The target is the Piso0_001636 protein of Pichia sorbitophila.

Target sequence: MQESNRFSGKLSKEQVMQNLTDYNAWSSVEEHEACIQGKPTVILTGIPPKKLVGSDQEKQLEWVVPLDIARGELDVGEINCWFSEIERISGHRPGRITLGTQNDDSTIVYYFVHDGIVKPQRN

Starting nanobody, numbered sequentially along the chain: QVQLVESGGGLVQPGGSLRLSCAASRSISNAYVMGWYRQAPGKERESVASHEIGSPPYYADSVKGRFTISRDNAKNTVYLQMNSLKPEDTAVYYCTTFLRGSSGASWGQGTQVTVSS

A model of the two together, with the target as the first chain:
Amino acid sequence: MQESNRFSGKLSKEQVMQNLTDYNAWSSVEEHEACIQGKPTVILTGIPPKKLVGSDQEKQLEWVVPLDIARGELDVGEINCWFSEIERISGHRPGRITLGTQNDDSTIVYYFVHDGIVKPQRN
Amino acid sequence: QVQLVESGGGLVQPGGSLRLSCAASRSISNAYVMGWYRQAPGKERESVASHEIGSPPYYADSVKGRFTISRDNAKNTVYLQMNSLKPEDTAVYYCTTFLRGSSGASWGQGTQVTVSS
Repeated sequence: MQESNRFSGKLSKEQVMQNLTDYNAWSSVEEHEACIQGKPTVILTGIPPKKLVGSDQEKQLEWVVPLDIARGELDVGEINCWFSEIERISGHRPGRITLGTQNDDSTIVYYFVHDGIVKPQRN
Repeated sequence: QVQLVESGGGLVQPGGSLRLSCAASRSISNAYVMGWYRQAPGKERESVASHEIGSPPYYADSVKGRFTISRDNAKNTVYLQMNSLKPEDTAVYYCTTFLRGSSGASWGQGTQVTVSS
């Protein structure tokens, strides 16, 4: 599937948007034009119907980066660019973003990425 | 499209206080983000305080404990309470909002704050 039916980043965002809206019942799912390291891309926003983790607030805005599973390894510089671009778009640098990755079987897997190069290990 | 108008800036002595107001031309009850930025002469514009729906307010390290962002939905107004002002707080302060359905944050024209030594 992935090799013969691989879609562009725009097509991946369409499948992630559909998954969030139709299968996960997120509200207010919107796309925003962005530019990461000189490359045009799309970043999504939406509001989950329930808290994603227990410490979240109700109706928390979530930023979702749609990714094709076939892309290469992510580095710290690119991750920081996503946070900086979100700040440019919204006026606020979020504490985390969500990666929406499309697998070979068209399922979408979601991962959190928290802001920061190194997380404190104080406990 | 929303119009933002800042007010409340002025000249103040070190240690003094000011409250900035940001009046919006339409409802901000559905704003995803409300925020304040500042730009001092010869410096890059920097975030001072912001509030994203469902998250705690953010404050820059240089203003934590001295500045407080708040809002009054009935008046369509965002506030920045600035206490214990220092000369390094001298800047033009800008209000921002990121409304649902917009292509990006809207910005006000700014209000000058001058903290004289």

All structures and binding effects here are computed rather than measured, and they may be mistaken.

The first trial makes the swap A105Y in CDR3, and the binder bearing it is predicted to engage the target far less tightly than the template, the best design so far. A105 forms a backbone-to-backbone hydrogen bond with the target's I89 and rests against S90, both in a helix. With tyrosine, the binder cannot be placed confidently. So close an approach between main chains may leave no room for a ring. The starting design remains the template.

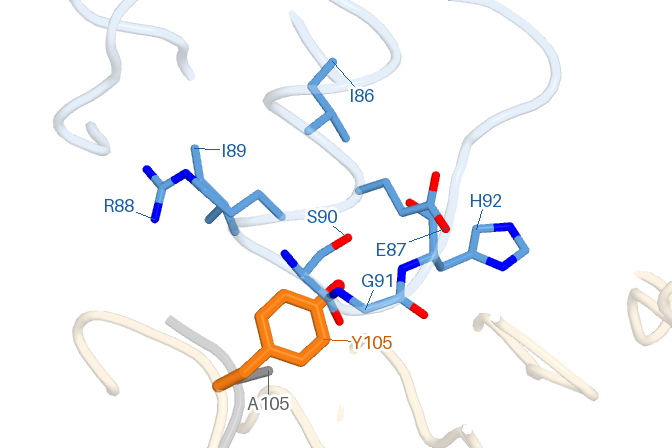
A105Y laid onto the earlier design's pose near target residues I89 and S90, with the old side chain gray, the new one orange and the target's residues blue. Only one of the repeated predictions is pictured each time, with dashes for its possible hydrogen bonds; the text counts only contacts that most of the models share.

The Y58P variant, altered in CDR2, has a predicted grip far looser than before. Y58 only grazes the target's H92, yet proline leaves the complex without a reliable pose. So faint a contact hardly explains the loss. Proline, which lacks a backbone NH and restricts the chain, may instead disturb the nanobody's own structure. The swap is dropped.

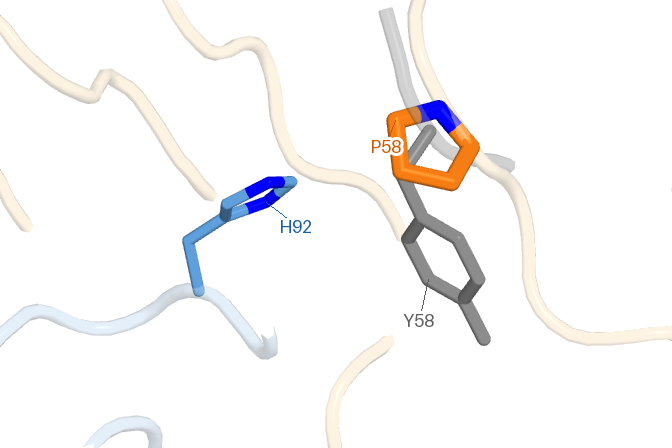
Y58P beside the target's H92.

Modelling marks G101Y, in CDR3, as probably a much worse binder. G101 hydrogen-bonds through its backbone to the target's E30, whereas the variant yields no trustworthy arrangement of the two chains. Glycine permits close approaches and backbone angles that other residues resist, and this bond may depend on either. Glycine stays.

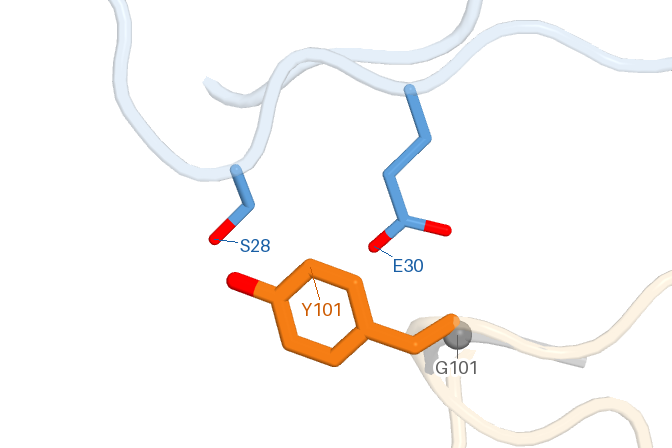
G101Y with target residues S28 and E30.

The binder bearing R100P, one position earlier in CDR3, is predicted to engage the target more tightly than the template does. Arginine brushes the target's S28 and E30, and proline retains only a light touch on E30, so the contacts do not account for the gain. Proline may stiffen the loop in a shape suited to binding, between the contacts made by the binder's F98 and G101. This variant becomes the template.

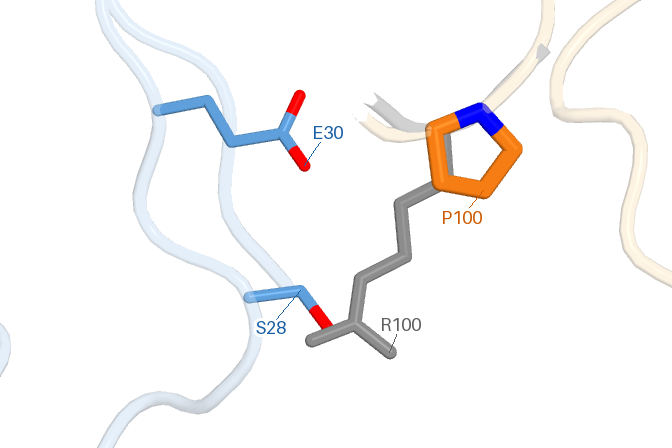
R100P with target residues S28 and E30.

With G54Y in CDR2, the computed grip is far looser than before. Glycine lies lightly against Q57 and Q60 in a target loop. Tyrosine settles against K59 of that loop, but the binder's V33 loses its contact with the target's S90. Accommodating the ring apparently shifts the binder at a cost elsewhere, and the template is unchanged.

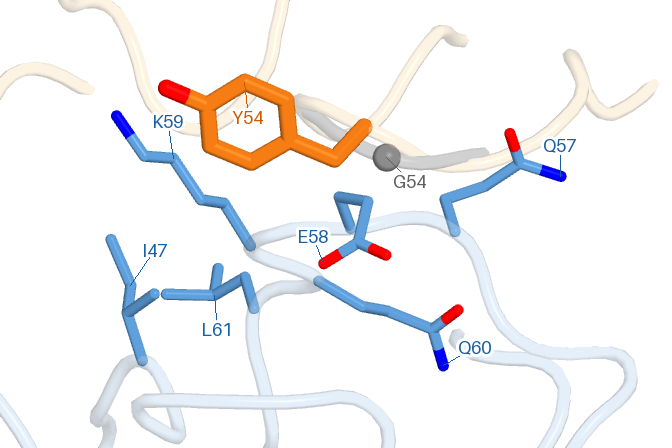
G54Y beside the target loop from Q57 to L61.

The prediction for E52L, also in CDR2, is a much worse binder. E52 lies against the target's L61 and H92 and hydrogen-bonds to W63. Leucine, which has no polar tip to accept that bond, only skims H92. The binder's V33 also loses its packing with the target's S90, as does S50 with H92. Glutamate thus seems to support the surrounding interface, and it is retained.

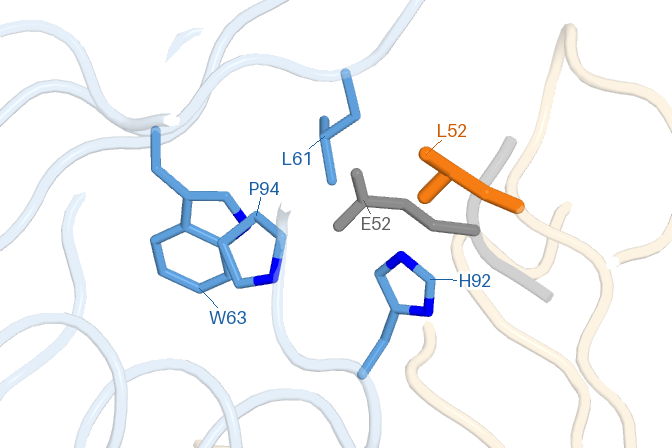
E52L among target residues L61, W63 and H92.

The binder bearing F98D in CDR3 is expected to hold the target far less tightly than the template does. F98 nestles among the target's H32, W63, I89 and S90, bridging strand and helix. With aspartate, no dependable pose emerges. A short, charged side chain probably cannot fill this largely aromatic and aliphatic site, and burying it would mean stripping away its water. The swap is discarded.

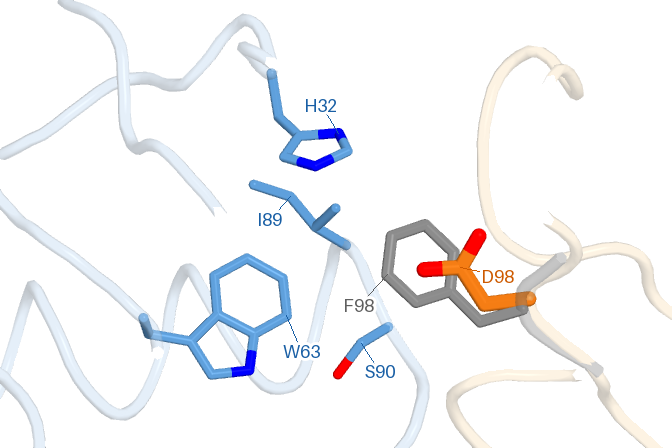
F98D laid onto the earlier design's pose, with target residues H32, W63, I89 and S90.

The E52Y variant's modelled grip is far looser than before. Tyrosine keeps glutamate's packing with the target's L61 and H92 and the hydrogen bond to W63, and it adds bonds to S90 and the backbone of H92. These contacts do not explain the outcome. Since leucine also fares badly, the site may prefer the negative charge or slender shape of glutamate, which stays in the template.

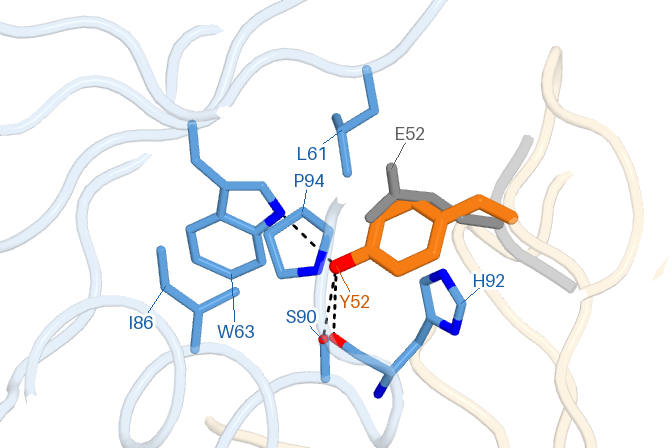
E52Y with target residues L61, W63, S90 and H92.

G54L comes out of the computation as probably a much worse binder. Where glycine lightly meets the target's Q57 and Q60, leucine leaves the binder's placement uncertain. Aromatic and aliphatic replacements have now both fared poorly, suggesting that this point in CDR2 needs either the small size or the backbone freedom of glycine. The swap is not kept.

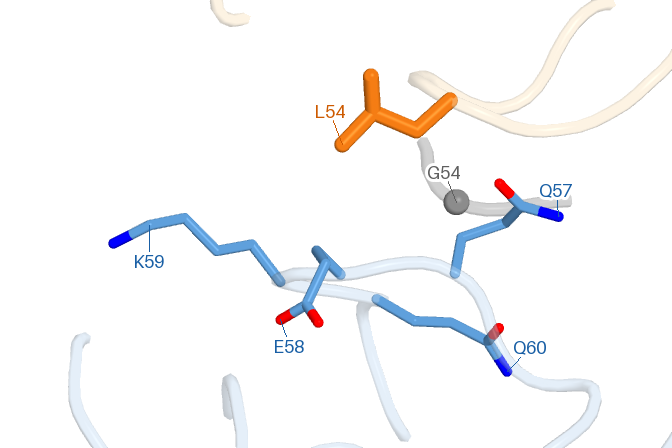
G54L beside target residues Q57 to Q60.

The binder bearing P100H is predicted to engage the target far less tightly than the template does. Histidine turns proline's marginal contact with the target's E30 into a hydrogen bond, so the contacts alone would suggest the opposite. The result fits the idea that the shape of CDR3 matters more here than a polar bond, which must compete with water. Proline remains.

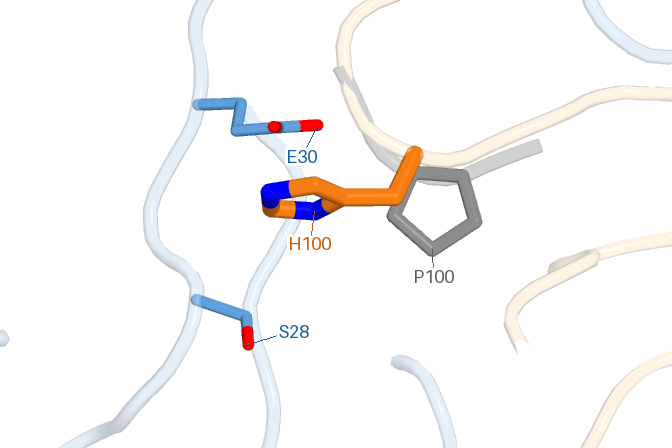
P100H with target residues S28 and E30.

For V33L, in CDR1, the predicted grip is far looser than before. Valine sits against the target's S90 and H92, while the leucine variant has no convincing docked arrangement. Both residues are hydrophobic, but leucine is longer and branches farther from the backbone, which may be too much for a snug site. Valine is kept.

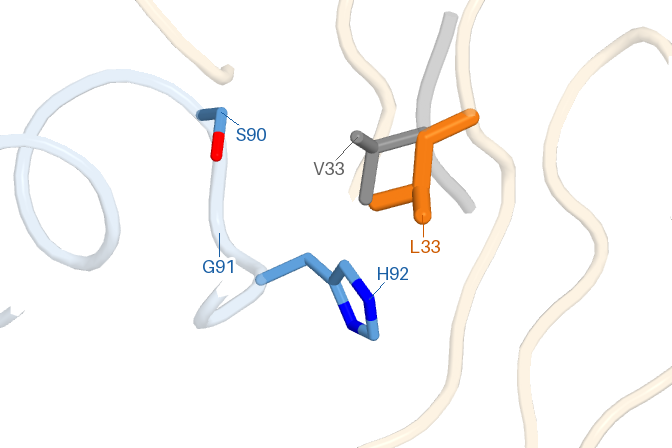
V33L with target residues S90, G91 and H92.

The neighbouring CDR1 swap Y32W is computed to be probably a better binder. In the current template, Y32 lies against the target's L61 and hydrogen-bonds to E30. Tryptophan gives up that bond but spreads across E30, T45 and L61. Its broader ring system plausibly covers enough additional surface on the target's strands to outweigh the lost polar contact. The template now carries W32 along with P100.

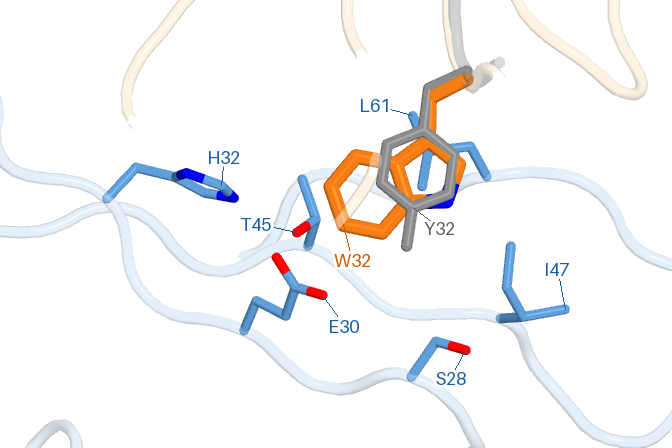
Y32W with target residues E30, T45 and L61.

The binder bearing I53L in CDR2 is modelled as engaging the target more tightly than the template does. Isoleucine rests on the target's L61, and their backbones share a hydrogen bond. Leucine preserves that bond while its side chain lies against K59 instead. The two residues are isomers, so the gain presumably comes from shape, perhaps a better fit along the nonpolar stem of the lysine. L53 joins the template.

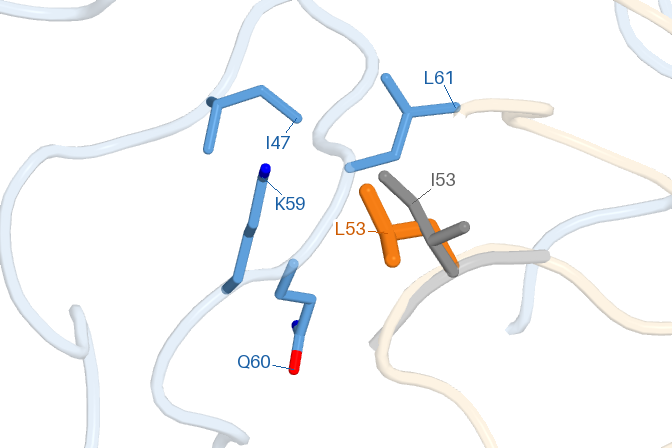
I53L with target residues K59, Q60 and L61.

The S50R variant, also changed in CDR2, has an expected grip far looser than before. Serine touches and hydrogen-bonds to the target's H92. Arginine does the same and also bonds to the backbone of R93. However, the binder's V33 parts from the target's S90, and E52 loses both its packing with L61 and its bond to W63. The long side chain seems to gain its reach by displacing its neighbours, and it is not adopted.

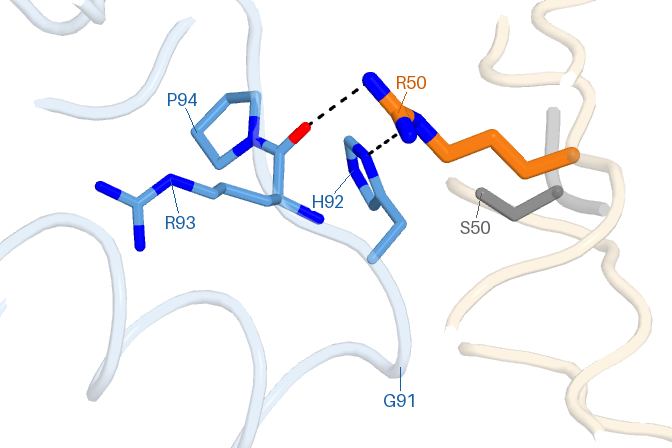
S50R beside target residues G91 to P94.

The prediction labels P100N as probably a worse binder. Proline just reaches the target's E30, and asparagine grazes both S28 and E30, a difference that explains little. Arginine, histidine and asparagine all fall below proline despite their capacity for hydrogen bonding, which again points toward an effect on loop conformation. The template keeps P100.

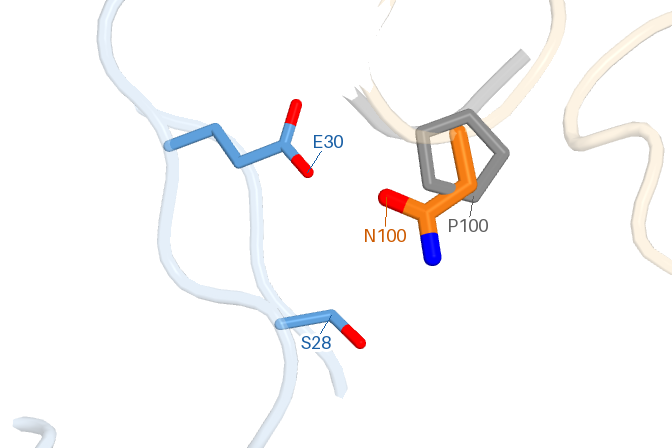
P100N with target residues S28 and E30.

The binder bearing W32L is predicted to hold the target less tightly than the template does. Tryptophan covers the target's E30, T45 and L61, whereas leucine reaches only L61, and the binder's L53 also loses contact with the target's K59. Hydrophobic character alone appears insufficient here, and the breadth of the ring is the likelier advantage. Tryptophan is retained.

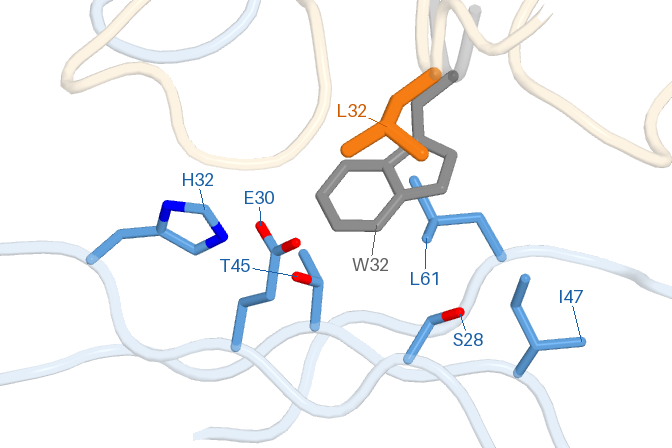
W32L with target residues E30, T45 and L61.

With S50N, the computed grip is far looser than before. Asparagine still lies against the target's H92 but lacks serine's hydrogen bond to it. The binder's V33 also loses the target's S90, and L53 loses K59. Arginine keeps the bond to H92 and still fares badly, so the shared problem is probably the added bulk. Serine stays.

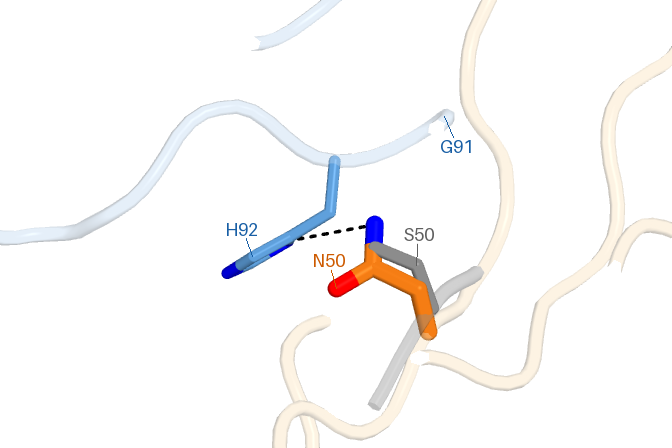
S50N with target residues G91 and H92.

The best design overall combines Y32W, I53L and R100P. It is predicted to bind far better than the starting nanobody, and its interface is modelled with confidence.

Final sequence: QVQLVESGGGLVQPGGSLRLSCAASRSISNAWVMGWYRQAPGKERESVASHELGSPPYYADSVKGRFTISRDNAKNTVYLQMNSLKPEDTAVYYCTTFLPGSSGASWGQGTQVTVSS

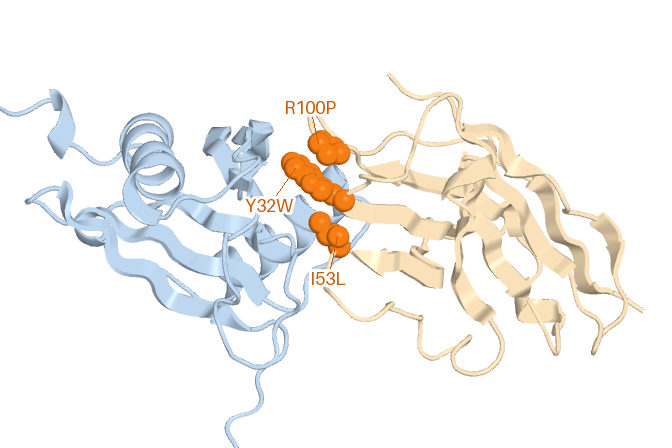
The whole final complex, with the target pale blue, the binder pale orange and the side chains that differ from the start as orange spheres.

Against this target, the predictions favor large aromatic side chains at particular binder positions: phenylalanine at 98, among the target's H32, W63, I89 and S90, and tryptophan at 32, across E30, T45 and L61. Around the target's H92 they favor compact V33 and S50, together with E52, whose acidic tip reaches W63. Leucine suits position 53, where it meets the target's K59 while its backbone bonds to L61. The framework residue Y37 bonds to the target's E87 and the backbone of G91, although no trial tests its importance.

The predictions also favor residues that appear to preserve the binder's shape and close approach: glycine at 54, proline at 100, and small G101 and A105, whose backbones bond to the target's E30 and I89. They disfavor added bulk at 33, 50, 54, 101 and 105, aspartate at 98, proline at 58, and trading E52 for leucine or tyrosine. Extra hydrogen bonds are a poor guide by themselves, since E52Y, P100H and S50R each add such bonding and are all predicted to bind far less well.